# A nanobody against the TGS domain of GTP-binding protein 1

An exposed valine, flanked by a tyrosine and lysines, marks the site on the target, the TGS domain of *Schizosaccharomyces pombe* GTP-binding protein 1.

Target sequence: NLYRIYTKRKGEMPDFSEALIVRKGSTIEQVCNRIHRTLAEQLKYALVWGTSAKHSPQVVGLNHRVEEGDVVTIVT

Starting nanobody: EVKLVESGGGLVQPGGSLRLSCAASGRLSSLYGMGWYRQTPGKQRDLVAGILSDGDTFYGDSVKGRFTISRDNTKNTVYLQMNSLKPEDTAVYYCAAYIWNGDINDVDTYWGQGTQVTVSS

Computed backbone of the complex, before any changes:
């Protein structure tokens, strides 16, 4: 079970041409580690749009679990 | 427990302005930021603006350039200045407070009661 997660920079449109592939149940911490090994340690907050979000976007931390098709902004 | 009290909503004509206020009280030691969301019937709450304790701000795309979030020196009251209002801005506006649990591990969102903003002729 693998999910496709998309990233966007703050204030920009998502890049749907490049999905980040993660395992089902992955957290924001694990998403950060897939991007860069020090990113989780530097996390200020994340914004999530999509199925995992209860409001659009949701401000989340490292333990938030992503879902298929979510768009994520990592802010450091 | 965090309590949020909103004020400033009402009826305004297109092109007009309103200023919303939200005062936070209670257990604020883990308060990391505040913001505003809005909701129309049958839809999810959508970001309008947020401001973090360090002053970092973020806005929803539909309001950028027209709305400004600010915080007073007390750090426990935020304002939303809404200019150039349009009928599509009509919604219930909710104050939100972001509470960190375990540093950045978990974020809880607390909500105010909501205040109606209606933009109509």

All structures and binding changes come from a model's assessment of each interface, not from measurement. Numbering is sequential along each chain and follows no antibody scheme.

Initially, the binder's Phe58, Tyr98, Trp100 and Val107 surround that valine, Val59. In CDR2, Asp54 forms a salt bridge with target Lys44, while Asp56 pairs with target Lys10 and Lys44 and hydrogen-bonds to Tyr45. CDR3 follows the target's Leu62 and Asn63, and the framework holds its His55 loop. Each trial edits the running best.

## CDR2 and CDR3 around the target's strands

In trial 1, F58W in CDR2 is predicted to weaken binding greatly. The indole still meets target Val59 but exchanges Tyr45 for Lys10, and binder Asp56 loses its bridge to Lys44. The larger ring probably fits this space poorly.

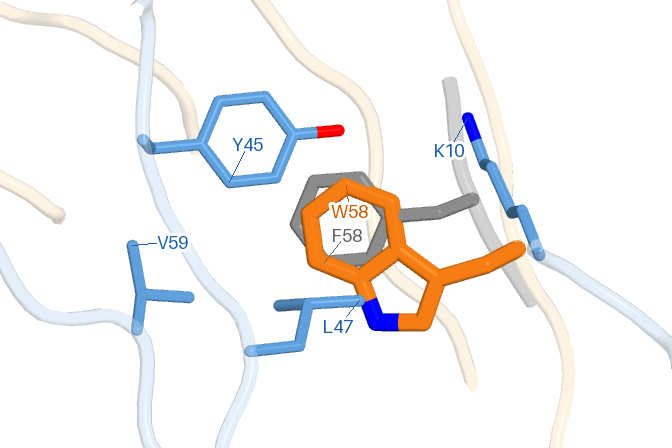
F58W beside target Lys10, Tyr45, Leu47 and Val59, with the old side chain gray, the new one orange and target residues blue. In every panel, a dashed line is a polar contact in that particular model; some don't hold up in repeat predictions, and the text doesn't count them.

Trial 2 combines D56W/V107T, and predicted affinity decreases sharply. Neither new residue can be placed reliably. The edits remove the charge facing the target's lysines and put a hydroxyl where CDR3 met target Val59 and Val60, so either could be responsible.

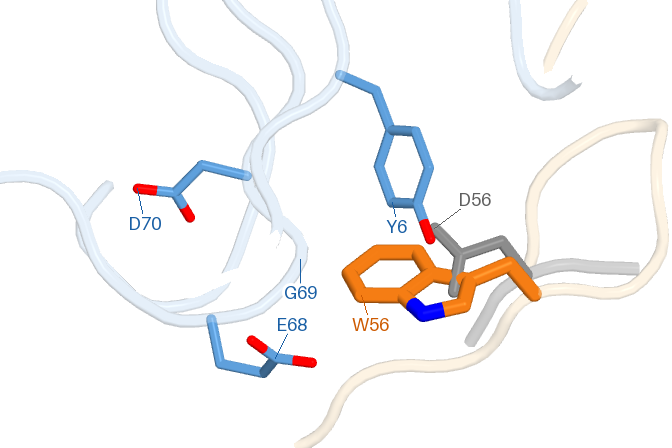
D56W, with the old binder laid onto the new pose, and target Tyr6, Glu68, Gly69 and Asp70.

With Y98W in trial 3, predicted binding is essentially unchanged. Either ring at this CDR3 position rests on target Val59. Nearby gains and losses may cancel: binder Tyr32 reaches target Lys44 and Tyr45, while CDR2 gives up contacts with Lys10, Lys44 and Val59.

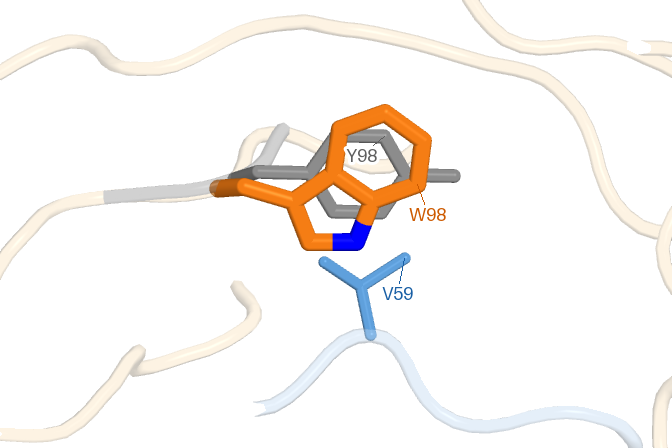
Y98W beside target Val59.

N105Y, in trial 4, leaves predicted affinity about the same. This CDR3 residue keeps its backbone hydrogen bonds to target Leu62 and Asn63, and the new ring lies against both. The main chain seems to matter more here than the side chain.

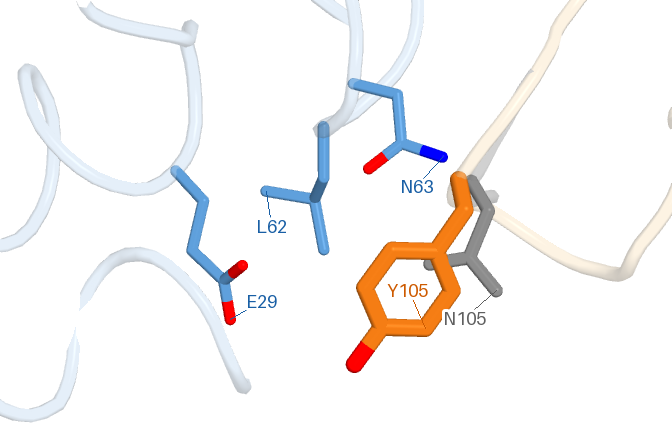
N105Y with target Glu29, Leu62 and Asn63.

Trial 5 introduces D56T/I104T, and predicted binding is much weaker. The threonines' placement is uncertain. Both Asp56's charge and Ile104's hydrophobic bulk, which lay against target Leu43, Lys44 and Leu62, are gone, and their effects cannot be separated.

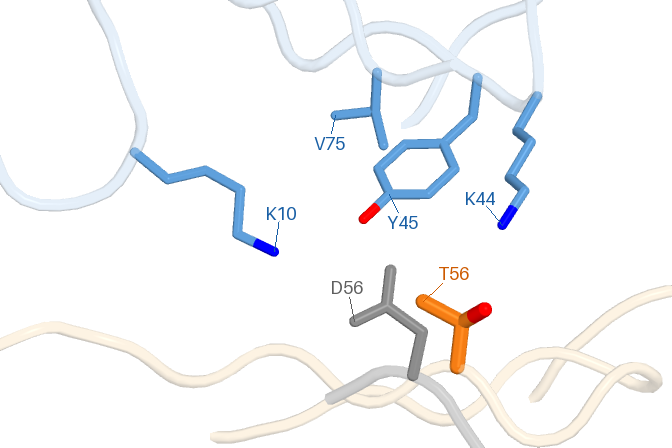
D56T with target Lys10, Lys44, Tyr45 and Val75.

## CDR2 beside the target's lysines

D56M alone, in trial 6, is predicted to weaken binding. Methionine touches target Lys10 and Tyr45 but cannot form aspartate's salt bridges, and binder Asp54 also loses its bridge to Lys44. Nonpolar contact appears a poor substitute for charge pairing.

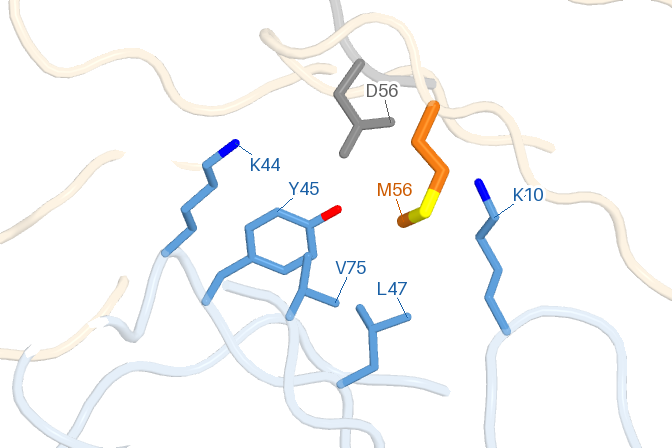
D56M among target Lys10, Lys44, Tyr45, Leu47 and Val75.

Trial 7 makes F58L, and predicted affinity increases slightly. Where phenylalanine met target Tyr45 and Val59, leucine meets target Lys10 and Leu47, whose aliphatic surfaces may suit it. Binder Tyr32 now reaches Tyr45, although Asp56 loses its bridge to Lys44. This variant replaces the starting design as the running best.

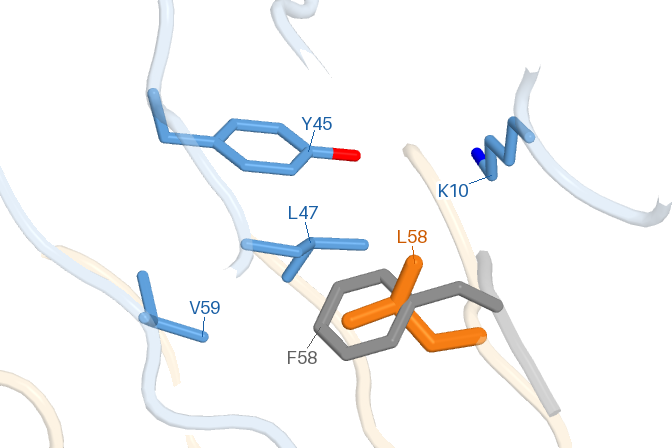
F58L with target Lys10, Tyr45, Leu47 and Val59.

With D56L in trial 8, predicted binding is weaker. Leucine lies against target Tyr45 but forfeits the hydrogen bond to it and the salt bridge to Lys10, and binder Leu58 loses its contacts too. As with methionine, the missing charge is a likely cause.

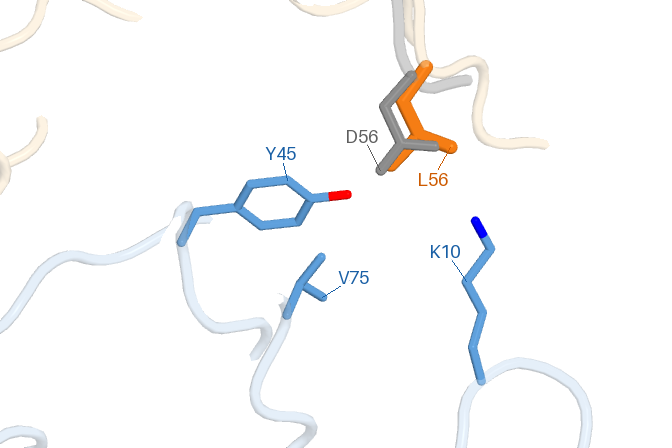
D56L beside target Lys10, Tyr45 and Val75.

Trial 9, D54Q/D56Y, is predicted to weaken binding greatly. The model finds no dependable arrangement for the new residues. Neutralizing both partners of target Lys44 and Lys10 plausibly explains this, but the share due to D54Q is unknown.

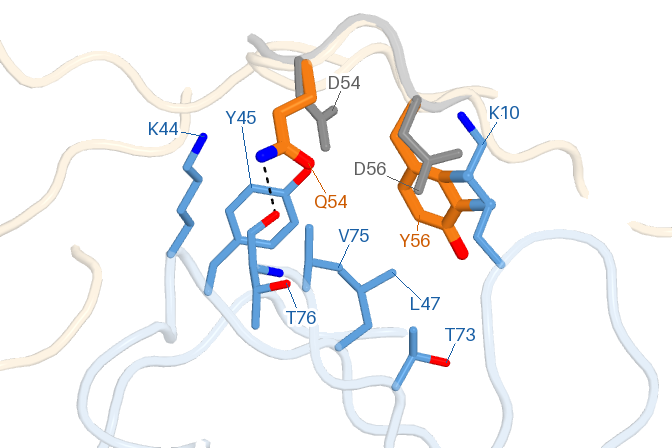
D54Q/D56Y, with the old binder laid onto the new pose, and target residues including Lys10, Lys44 and Tyr45.

In trial 10, L58I/G102P decreases predicted affinity. Isoleucine keeps leucine's contacts with target Lys10 and Leu47, and CDR3 position 102 has no lasting target contact before or after. Binder Tyr32 and Asp56 both lose their hold on target Tyr45. Either the branching of isoleucine or the rigidity of proline could be shifting the loops.

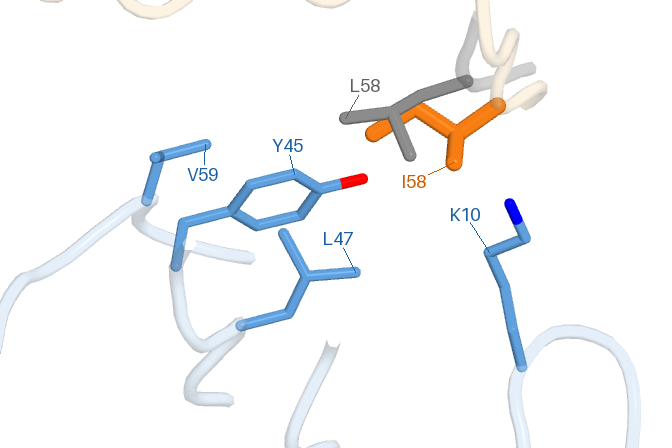
L58I with target Lys10, Tyr45, Leu47 and Val59.

## The surface around target Tyr45 and Val59

Trial 11 pairs L52F/Y98W, and predicted binding is stronger. In CDR2, Phe52 keeps leucine's contact with target Tyr45 and extends to Val59, which Trp98 covers as tyrosine did. Y98W was neutral earlier, which points toward the broader side chain at 52, but L52F is never tested alone and the two may cooperate. Both edits join the running best.

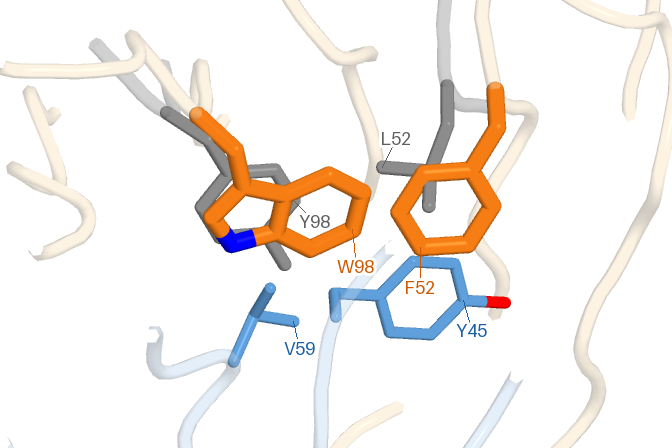
L52F/Y98W beside target Tyr45 and Val59.

After W98L in trial 12, predicted affinity hardly moves, and Trp98 stays. Leucine also contacts target Val59. Since tyrosine, tryptophan and leucine behave similarly, hydrophobic contact seems sufficient here, with or without a ring.

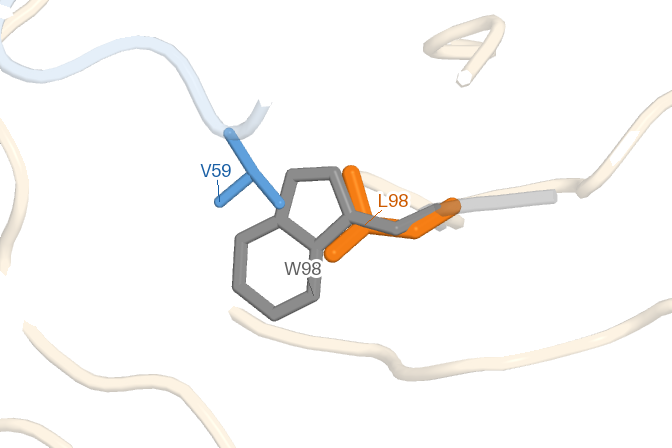
W98L beside target Val59.

Trial 13, D54E, makes no appreciable difference to predicted binding. Glutamate preserves the salt bridge to target Lys44, suggesting that this flexible pairing accommodates an extra methylene. The running best keeps Asp54.

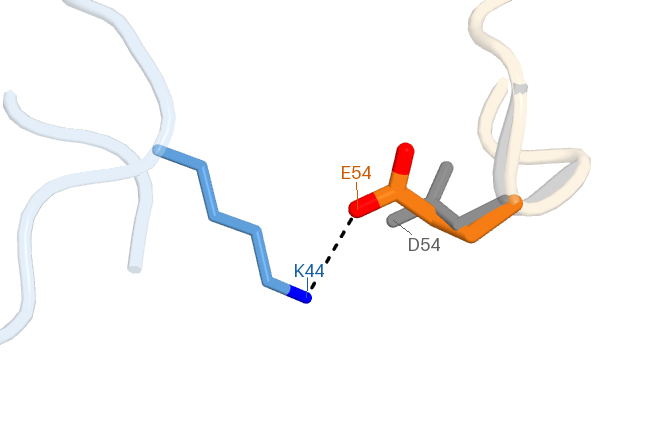
D54E with target Lys44.

## CDR1 and the edges of the site

Y32L in CDR1, trial 14, is predicted to strengthen binding. Tyrosine lay against target Tyr45 and hydrogen-bonded to the Lys44 backbone, whereas leucine only grazes them. Binder Asp56 also loses its hydrogen bond to Tyr45, so the contacts do not explain the gain. The edit is carried forward.

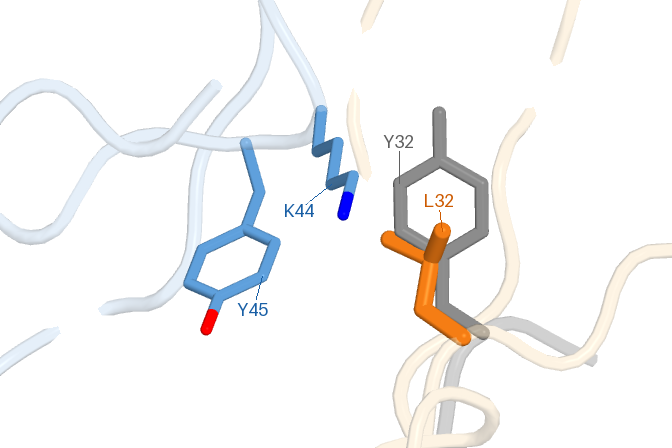
Y32L beside target Lys44 and Tyr45.

Trial 15 makes L32N/W100L, and predicted affinity stays about level. Asparagine, like leucine, only brushes target Lys44 and Tyr45, while Leu100 in CDR3 gives up tryptophan's contact with target Gly61. Both positions may be tolerant, unless opposing effects cancel. Neither edit is kept.

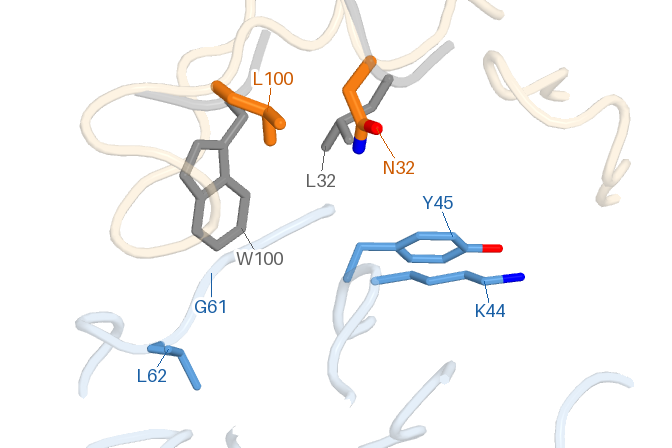
L32N/W100L with target Lys44, Tyr45, Gly61 and Leu62.

With the reversion L58F in trial 16, predicted binding is much the same, and Leu58 remains. Phenylalanine skims target Lys10 and Leu47, where leucine sat more closely. Leucine's earlier slight advantage may depend on the surrounding residues.

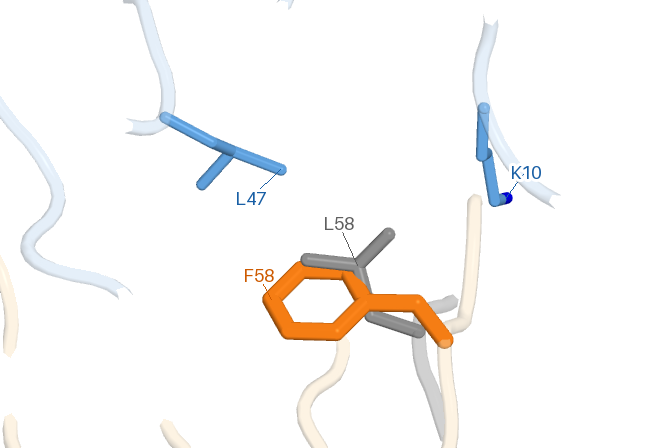
L58F beside target Lys10 and Leu47.

## The whole interface

The best design overall comes from trial 14 and carries Y32L/L52F/F58L/Y98W. Its predicted binding is much stronger than the starting design's, and its interface is modelled with confidence.

Final nanobody: EVKLVESGGGLVQPGGSLRLSCAASGRLSSLLGMGWYRQTPGKQRDLVAGIFSDGDTLYGDSVKGRFTISRDNTKNTVYLQMNSLKPEDTAVYYCAAWIWNGDINDVDTYWGQGTQVTVSS

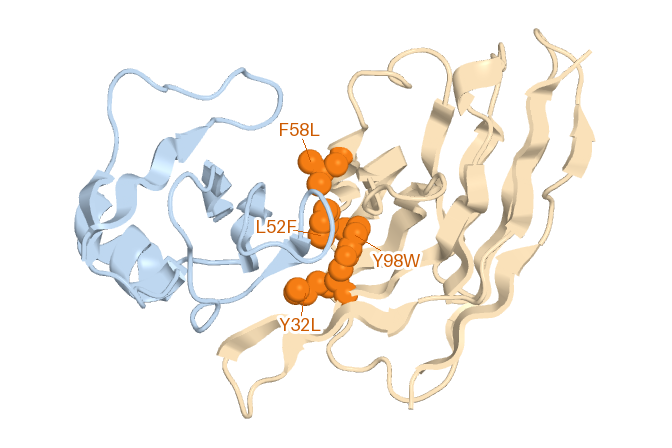
The final complex, with the target pale blue, the binder pale orange and side chains that differ from the start as orange spheres.

The predictions favor acidic CDR2 residues facing the target's lysines. The clearest case is Asp56 opposite Lys10, since every variant replacing it has weaker predicted binding. At binder position 54, either aspartate or glutamate serves target Lys44.

They also favor hydrophobic cover for the target's strands: binder Phe52 on Tyr45, an aromatic residue or leucine at 98 on Val59, and leucine or phenylalanine at 58. At binder position 32, leucine is preferred to tyrosine, for reasons that remain unclear.

The rest of the modelled interface rests on binder Val107 against target Val59 and Val60, backbone hydrogen bonds from binder 104 and 105 to the target's Asn63 loop, and binder Tyr37, Gln44, Thr109 and Trp111 around target His55, a group no trial edits.

The predictions argue against an uncharged residue at binder position 56 and tryptophan at 58. Gln54, Ile58, Pro102, Thr104 and Thr107 in the binder warrant caution, although each lowers predicted affinity only as part of a pair, and none is tested alone.